The starting design is a 65-residue minibinder of three helices, modelled against a bacterial adenylate kinase, the enzyme that interconverts ATP and AMP with ADP.

The target sequence is: MRIILMGPPGCGKGTQGKMLEKKYGIPQLSTGDMLRQAVRDATPVGVRAKEKLDRGELVSDEILISIMRDRLGSEDCSRGCILDGYPRTIGQAESLDELFEEKGISLLAAINMDLPDDDVVARISGRRQCKSCGMGYHVEFKKPAKDGVCDQCGGELYQRSDDNEKTIRDRLLVYNEKTAPLLGYYEKRGLLFSIPGTGSIDEIFNNICSLIDKRMAVSGS

The starting binder sequence is: MSDMFARLEKIGRDFGEANGVHEKMEEFLSLMRAKYPDSEDDEFMEQVSVAIDLFMAELLRELNQ

A model of the two together, with the target as the first chain:
Amino acid sequence: MRIILMGPPGCGKGTQGKMLEKKYGIPQLSTGDMLRQAVRDATPVGVRAKEKLDRGELVSDEILISIMRDRLGSEDCSRGCILDGYPRTIGQAESLDELFEEKGISLLAAINMDLPDDDVVARISGRRQCKSCGMGYHVEFKKPAKDGVCDQCGGELYQRSDDNEKTIRDRLLVYNEKTAPLLGYYEKRGLLFSIPGTGSIDEIFNNICSLIDKRMAVSGS
Amino acid sequence: MSDMFARLEKIGRDFGEANGVHEKMEEFLSLMRAKYPDSEDDEFMEQVSVAIDLFMAELLRELNQ
């Protein structure tokens, strides 16, 4: 079972990925974590990635797909994985397809969490975090018992400097511009499935699981 | 100006102050900022976060020598 999670910032993609990882017993893979691991392991591609990053440069798509190749070869990925944040471009999607063909594996679904821009703004701009313990809150959807005070440790709650509406809308412009071609790529291949990104964490999770289970029944049977 | 980058820069600055290496950290952050001005791209920020983490690890290694 190999899936791609897609969705705008603040859609809860990371939370859903962790819940799916626990339910299906497969790892959630992020580009950042894979880069860190490759550098730590000092693989040939990890060494080249470190050289780029030490010079303040981003790694190339060639480095990213090579790190992905190494990661997918790990035993914990044998039953599948959840790709989070990769691919983000058509070029990356094509490279991933070539890699999957090379390894004799297939993508089950690219799942798009469809959340309107105004809902993204409301979710991120309402977000609050405890300065002391990191516990997360929301001014509408997850209120503390006492305004501005963490229920867990009594610490002060704050809003991140990048959670303001202007910054969020700028991030959404970039996301929407880059994501539209990628959605088309997977739709054309019959692999794109959109679910509502609105609703509770559990409602979204149940919708994703229903989709996965239906796809596995058709593909895996 | 990217507020996402500013948040990551603060992590690096706090580390630099705490460990007495703020000058080296500021030089690295300036290098990153000069190469990649104003971006709200989440993939860019993911790689910036990794770059800062790796640089902090390098500085700690040097301090323990």
């Amino acid at each position: 079972m190999r899936i791609i999670l897609m969705g705008p910032p603040g859609c809860g993609k990371g939370t859903q990925g962790k819940m799916l990882e626990k339910k299906y017993g497969i790892p959630q893979l992020s580009t950042g974590d894979m880069l860190r691991q490759a550098v730590r392991d000092a693989t040939p591609v990890g060494v080249r990635a470190k050289e780029k990053l030490d010079r303040g440069e981003l790694v190339s798509d060639e480095i990213l797909i090579s790190i992905m190749r190494d990661r997918l070869g790990s035993e914990d990925c044998s039953r599948g994985c959840i790709l989070d944040g990769y691919p983000r471009t058509i070029g990356q999607a094509e490279s991933l397809d070539e890699l999957f063909e090379e390894k004799g594996i297939s993508l089950l679904a690219a799942i798009n969490m469809d959340l309107p821009d105004d809902d993204v703004v409301a979710r991120i701009s309402g977000r609050r975090q405890c300065k002391s313990c990191g516990m997360g809150y929301h001014v509408e959807f997850k209120k503390p018992a006492k305004d501005g005070v963490c229920d867990q440790c009594g610490g002060e709650l704050y809003q991140r400097s990048d959670d303001n509406e202007k910054t969020i809308r700028d991030r959404l412009l970039v996301y929407n511009e880059k994501t539209a071609p990628l959605l088309g790529y997977y739709e054309k291949r019959g692999l794109l499935f959109s679910i509502p990104g609105t609703g509770s964490i559990d409602e979204i999770f149940n919708n994703i699981c229903s989709l996965i289970d239906k796809r596995m029944a058709v593909s895996g049977s | 100006m990217s507020d996402m980058f500013a948040r990551l820069e603060k992590i690096g600055r706090d580390f630099g102050e705490a460990n007495g290496v703020h000058e080296k950290m500021e030089e690295f952050l300036s290098l990153m900022r000069a190469k990649y001005p104003d971006s709200e791209d989440d993939e860019f920020m993911e790689q910036v976060s990794v770059a800062i983490d790796l640089f902090m690890a390098e500085l700690l290694r040097e301090l323990n020598q």

Helix 3 of the binder supplies much of the interface. Its Phe44, Val50, Ala51 and Leu54 lie against a largely nonpolar surface that includes target Gly32, Val39, Leu53 and Leu58, while its Asp42, Asp53 and Glu58 form salt bridges with target Arg171, Arg36 and Lys50. Helix 2 runs along target residues 54 to 57, the loop after it reaches the target helix bearing Asp170 and Lys178, and helix 1 rests near target Asp162. All structures and effects described here come from computation, and none from experiment. Each design is compared with the working design, meaning the best one so far, and every change is made in the binder.

The first design changes Glu40 to Gln, and it is predicted to bind more weakly than the starting design. Glu40 sits in the loop before helix 3, against target Asp170 and Arg171. Glutamine has nearly the same shape without the charge, so a lost attraction to the arginine is one possibility. The variant cannot be placed reliably on the target, however, and its contacts offer no explanation. Glu40 stays.

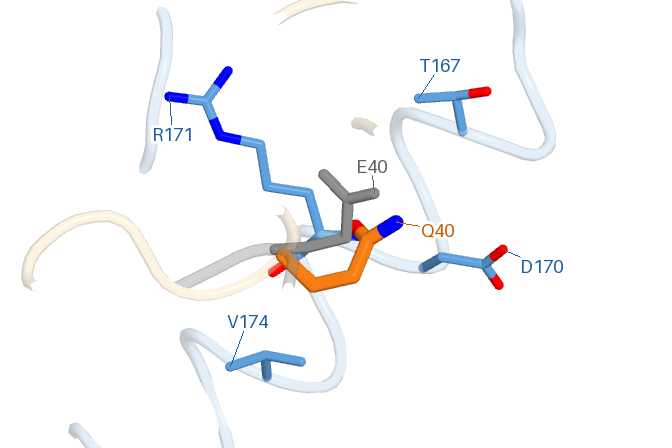
Glu40 to Gln is shown near target Asp170 and Arg171, with the old side chain in gray, the new one in orange and target residues in blue. Dashes in these pictures mark polar contacts in a single prediction; the text counts only contacts that most of the models share.

In the computational screen, Asp3 to Pro is predicted to strengthen binding. Asp3, at the start of helix 1, touches target Asp162 and hydrogen bonds to target Asn164 and Thr167. Proline gives up those bonds and rests against Asp162 and Thr167, while binder Asp41 loses its packing against target Lys178 but keeps their salt bridge. Proline suits the first turn of a helix, and removing a negative charge beside a target aspartate may also help. Pro3 enters the working design.

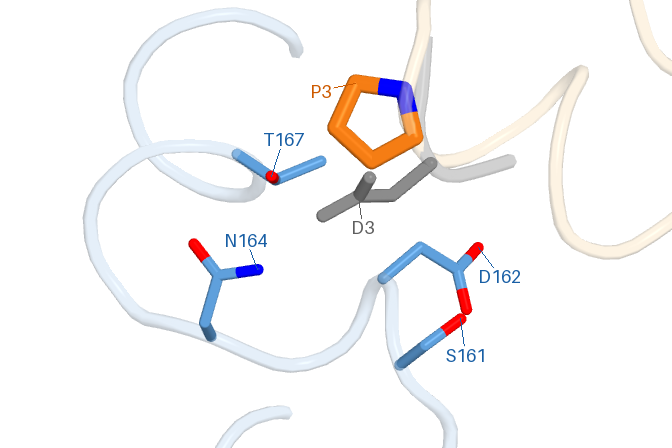
Asp3 to Pro is shown with target Asp162, Asn164 and Thr167.

For the Met32 to Tyr variant, the predicted strength of binding grows. Met32, on helix 2, lies against target Gly56. Tyrosine keeps that contact and adds a hydrogen bond to the backbone of target Leu53. Because glycine leaves the backbone exposed to a flat ring, either the ring or its hydroxyl could account for the gain. Tyr32 is carried forward.

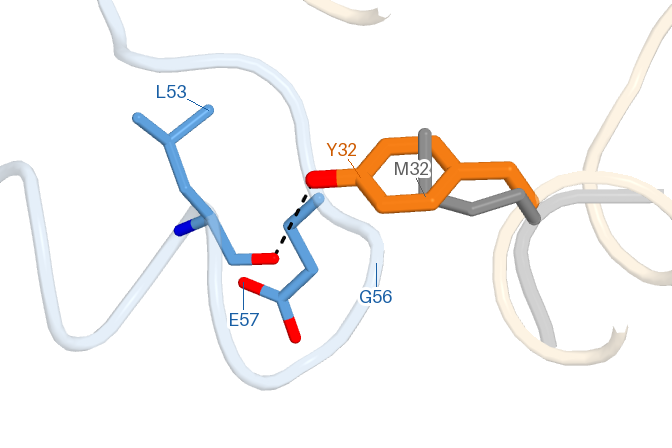
Met32 to Tyr is shown with target Leu53, Gly56 and Glu57.

With Tyr32 changed to Phe, the binder is expected to hold the target about as firmly. Removing the hydroxyl removes the hydrogen bond, but the ring still covers target Gly56 and now presses on target Leu53. This suggests that the ring provides most of the advantage over methionine. The working design keeps Tyr32.

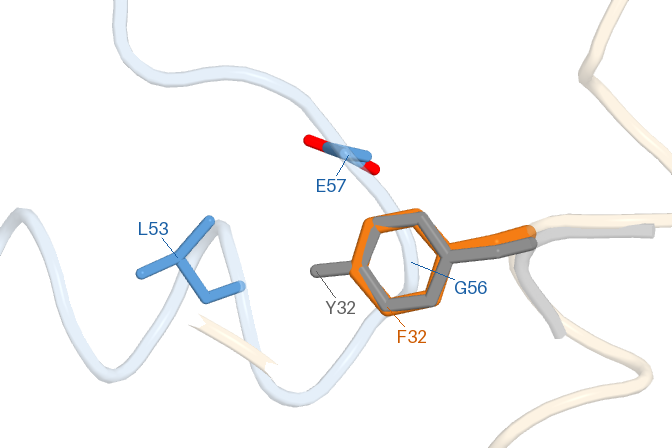
Tyr32 to Phe is shown with target Leu53, Gly56 and Glu57.

The next design changes Asp41 to Trp, and it is predicted to bind far more weakly than the working design. Asp41, in the binder's loop, forms a salt bridge with target Lys178, whereas the variant has no dependable bound arrangement. Tryptophan cannot pair with the lysine's charge and may be too bulky here, although this design cannot separate the two effects. Asp41 is retained.

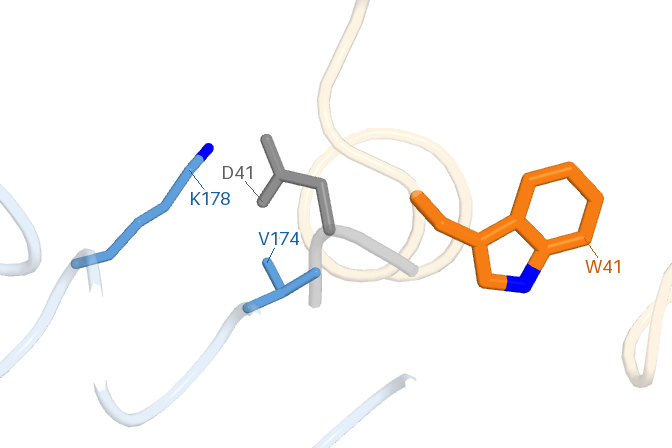
Asp41 to Trp is laid onto the earlier design's pose, beside target Val174 and Lys178.

In the screen, Lys35 to Arg is predicted to leave binding essentially unchanged. At the end of helix 2, Lys35 forms a salt bridge with target Glu57 and a hydrogen bond to the backbone of target Arg55. Arginine preserves the bridge, lies against Glu57 and bonds to the backbone of target Gly56 instead. One long, positive side chain apparently substitutes for the other. Lys35 remains.

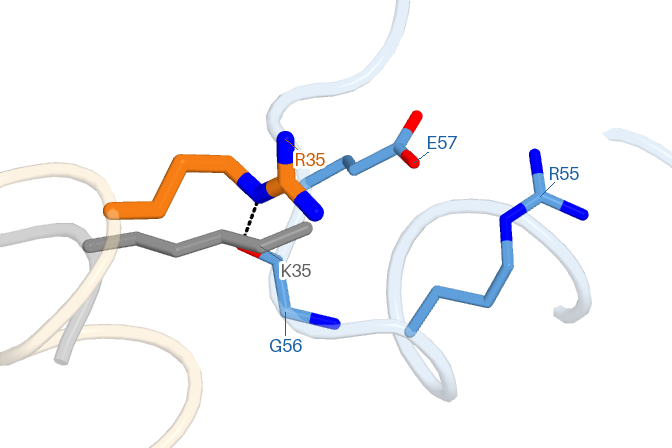
Lys35 to Arg is shown with target Arg55, Gly56 and Glu57.

For the Lys35 to His variant, the computed strength of binding shrinks. Histidine touches target Gly56 and hydrogen bonds to its backbone, and binder Tyr32 gains contact with target Leu53, but the salt bridge to target Glu57 disappears. Being shorter and mostly uncharged, histidine probably complements that glutamate less well than lysine or arginine does. The change is set aside.

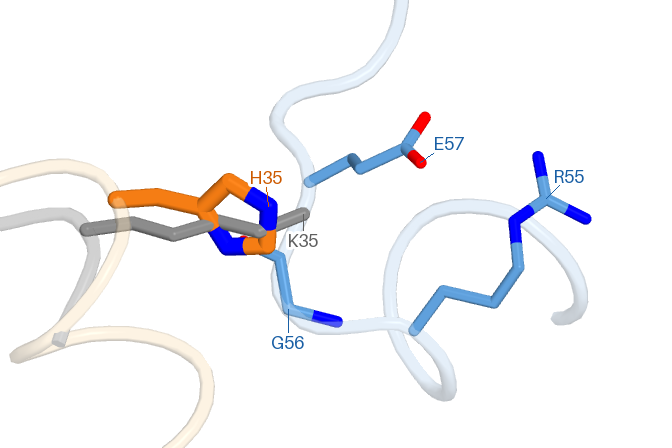
Lys35 to His is shown with target Arg55, Gly56 and Glu57.

With Phe44 changed to Val, the modelled binder holds the target more firmly. Both side chains, early in helix 3, meet target Leu58, and the differences appear elsewhere. Binder Tyr32 gains a hydrogen bond to the backbone of target Glu57, and binder Glu43 gains a salt bridge with target Lys178. In exchange, binder Lys35 loses its bridge to Glu57, and binder Glu40 comes near the like charge of target Asp170. The smaller residue may let the surrounding interface settle more favorably overall. Val44 joins the working design.

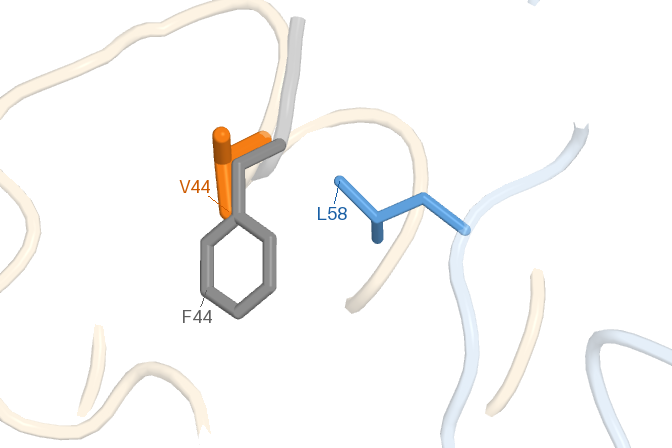
Phe44 to Val is shown with target Leu58.

Changing Glu40 to Asp gives a binder predicted to bind far more weakly than the working design. Glu40 now lies against target Asp170 despite their shared negative charge. Aspartate keeps that charge on a shorter arm, which might leave less freedom to avoid repulsion or might alter the loop. The variant's placement is too uncertain to test either idea, and the change is dropped.

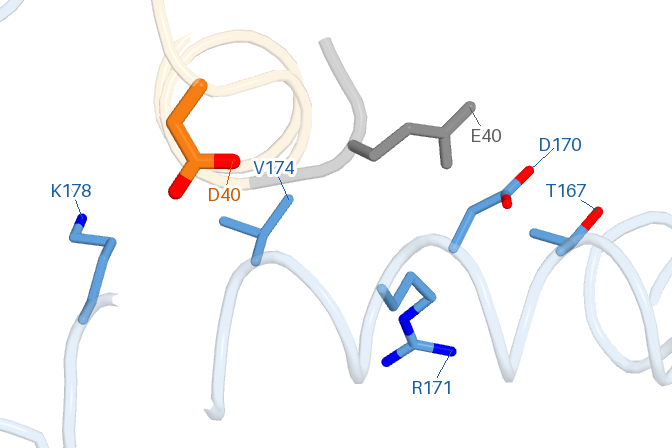
Glu40 to Asp is laid onto the earlier design's pose, near target Asp170, Arg171 and Val174.

Screened together, Val44 to Met, Asp53 to Glu and Glu58 to Leu are predicted to weaken binding greatly. All lie on helix 3, where Val44 touches target Leu58, Asp53 pairs with target Arg36, and Glu58 pairs with target Lys50 while lying near the like charge of target Asp54. The changes enlarge the first side chain, lengthen the second and remove the charge of the third. No trustworthy complex emerges, so the loss cannot be assigned to any one of them, and none is kept.

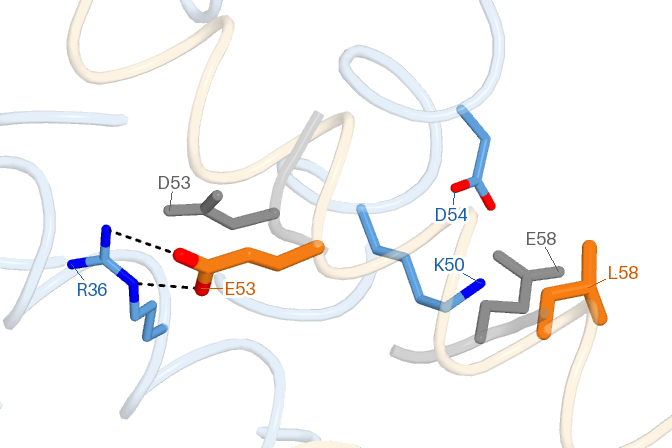
Asp53 to Glu and Glu58 to Leu are shown with target Arg36, Lys50 and Asp54.

For the Leu54 to Thr variant, the predicted strength of binding persists. Threonine maintains leucine's contact from helix 3 to target Val39, and binder Ser49 picks up a hydrogen bond to target Arg36. A large hydrophobic side chain therefore seems dispensable here. With no clear gain, Leu54 stays.

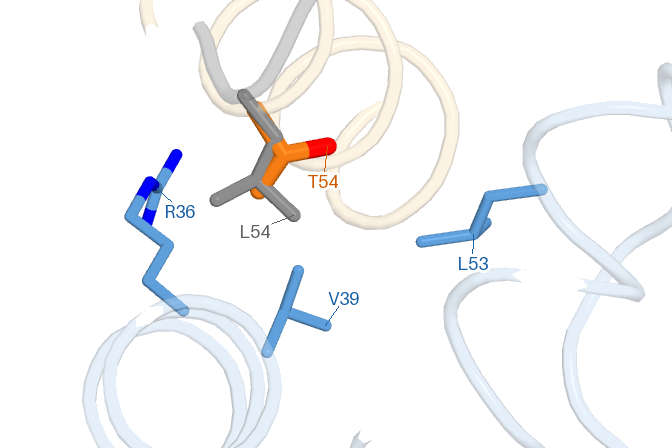
Leu54 to Thr is shown with target Arg36, Val39 and Leu53.

With Glu40 to His, Phe55 to Lys and Ala57 to Glu combined, the binder is predicted to hold the target more firmly. In the loop, His40 rests against target Asp170 and Arg171 without the repulsion that glutamate brought to Asp170. On helix 3, neither Phe55 nor Ala57 has a lasting contact with the target. Their replacements both form salt bridges: Glu57 with target Arg40, and Lys55 with target Asp54, though it also approaches the positive target Lys50.

Elsewhere, binder Phe28 gains packing against target Asp54, and binder Arg7 loses packing against target Asp162. Better matching of charges is a plausible explanation, but no single change can take the credit. All three are carried forward.

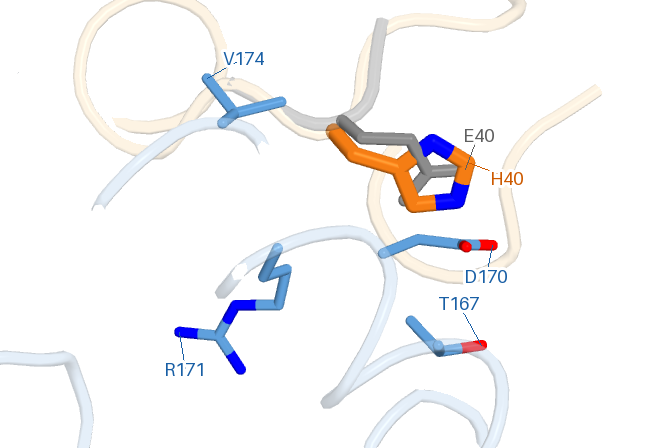
Glu40 to His is shown with target Thr167, Asp170, Arg171 and Val174.

The next design changes Glu46 to Asp, and it is computed to bind about as strongly as the working design. Glu46, on helix 3, touches target Gly32 and forms a salt bridge with target Arg88. The shorter aspartate loses the glycine contact but keeps the bridge, suggesting that charge matters more than length here. Glu46 is retained.

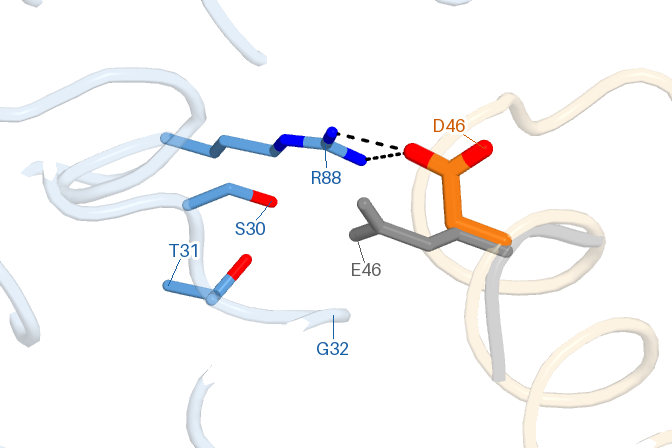
Glu46 to Asp is shown with target Gly32 and Arg88.

In the screen, Ser49 to Asp is predicted to leave binding much the same. Ser49, on helix 3, only grazes target Arg36, whereas aspartate forms a salt bridge with it. That arginine already pairs with binder Asp53, so another acidic partner may add little. Ser49 remains.

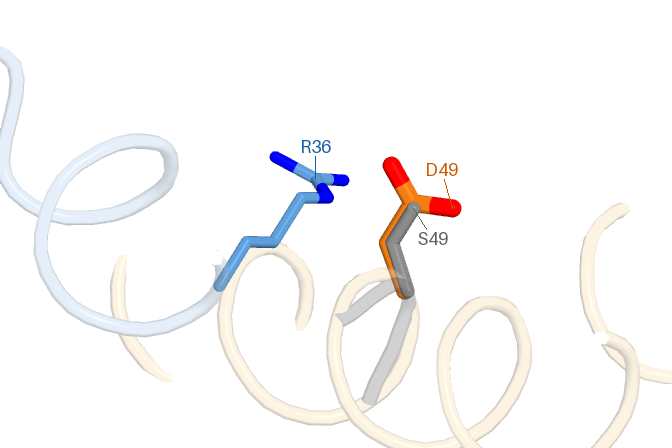
Ser49 to Asp is shown with target Arg36.

For the Asp53 to Ala variant, the predicted strength of binding shrinks sharply. The salt bridge from helix 3 to target Arg36 vanishes, alanine makes no consistent contact, and the binder shifts on the target. Binder Pro3 and Met4 leave target Asp162, and Pro3 also leaves target Thr167. New contacts from binder Glu17, His22 and Glu26 to target Tyr158, Arg160 and Arg171, respectively, do not compensate. Such distant effects suggest that Asp53 helps fix the orientation of the whole binder, and it is kept.

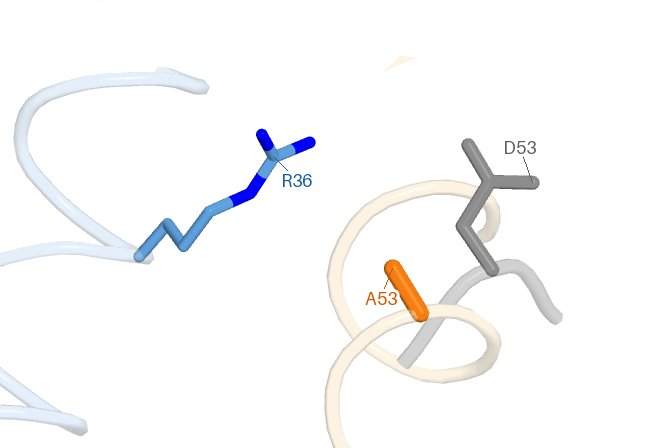
Asp53 to Ala is shown with target Arg36.

With Ser39 changed to Thr, the binder is expected to hold the target about as firmly. Neither side chain at this loop position stays in touch with the target, so the added methyl group presumably has little to act on. The working design keeps Ser39.

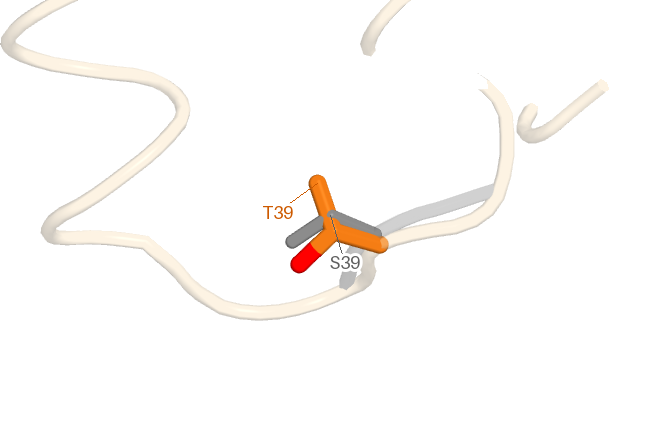
Ser39 to Thr is shown with no target residue close enough to be drawn.

Tyr32 to Phe is evaluated again in the current working design, and this binder is predicted to bind about as strongly. Tyr32 now hydrogen bonds to the backbones of target Leu53 and Glu57. Phenylalanine forfeits these bonds but lies against target Leu53 and Gly56, while binder Lys35 gains a hydrogen bond to the backbone of Gly56. Once more, the ring appears to matter more than the hydroxyl. Tyr32 stays.

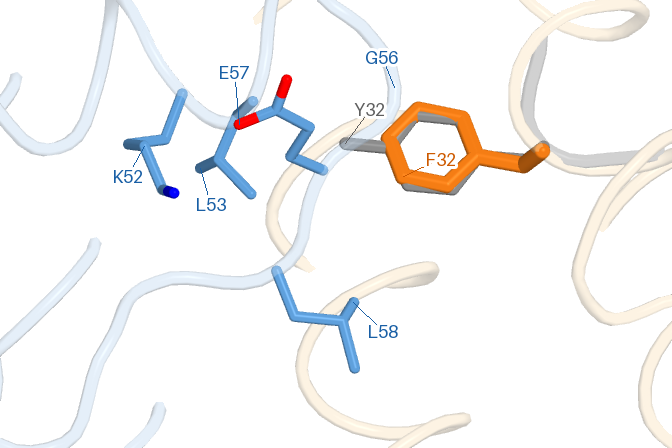
Tyr32 to Phe is shown with target Leu53, Gly56, Glu57 and Leu58.

The best design of the series therefore carries Asp3 to Pro, Met32 to Tyr, Glu40 to His, Phe44 to Val, Phe55 to Lys and Ala57 to Glu. It is predicted to bind far more strongly than the starting design, and its interface is modelled with confidence.

Its sequence is: MSPMFARLEKIGRDFGEANGVHEKMEEFLSLYRAKYPDSHDDEVMEQVSVAIDLKMEELLRELNQ

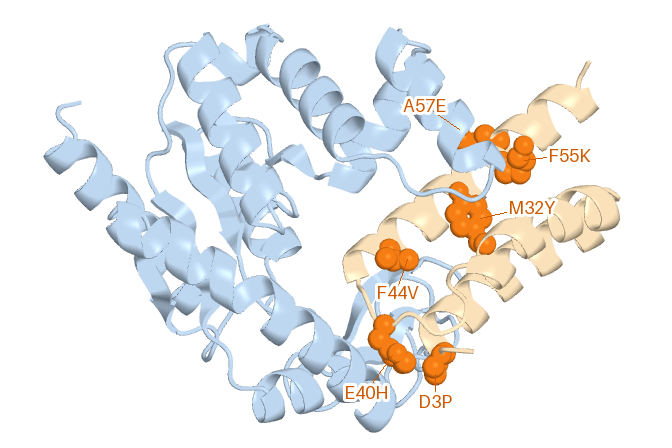
The whole final complex is shown with the target in pale blue, the binder in pale orange and the side chains that differ from the start as orange spheres.

Against this target, the predictions favor acidic side chains facing the basic residues that surround a nonpolar patch. The clearest cases are binder Asp53 opposite target Arg36 and binder Asp41 opposite target Lys178, while either acid at position 46 serves target Arg88. The patch itself is covered by binder Val44, Val50, Ala51 and Leu54, with valine preferred to phenylalanine at 44 and threonine tolerated at 54. The predictions also favor an aromatic ring at binder position 32 over target Gly56, proline at 3 beside target Asp162, and lysine or arginine over histidine at 35, at least while that position pairs with target Glu57. Binder His40, Lys55 and Glu57 are favored as a set.

The changes to avoid, by the same predictions, are removing the carboxylate at binder position 53, placing tryptophan at 41, using glutamine or aspartate at 40, and combining Met44, Glu53 and Leu58 in the binder. An extra hydrogen bond or salt bridge does not by itself promise stronger predicted binding, as the hydroxyl at position 32 and the aspartate at position 49 illustrate.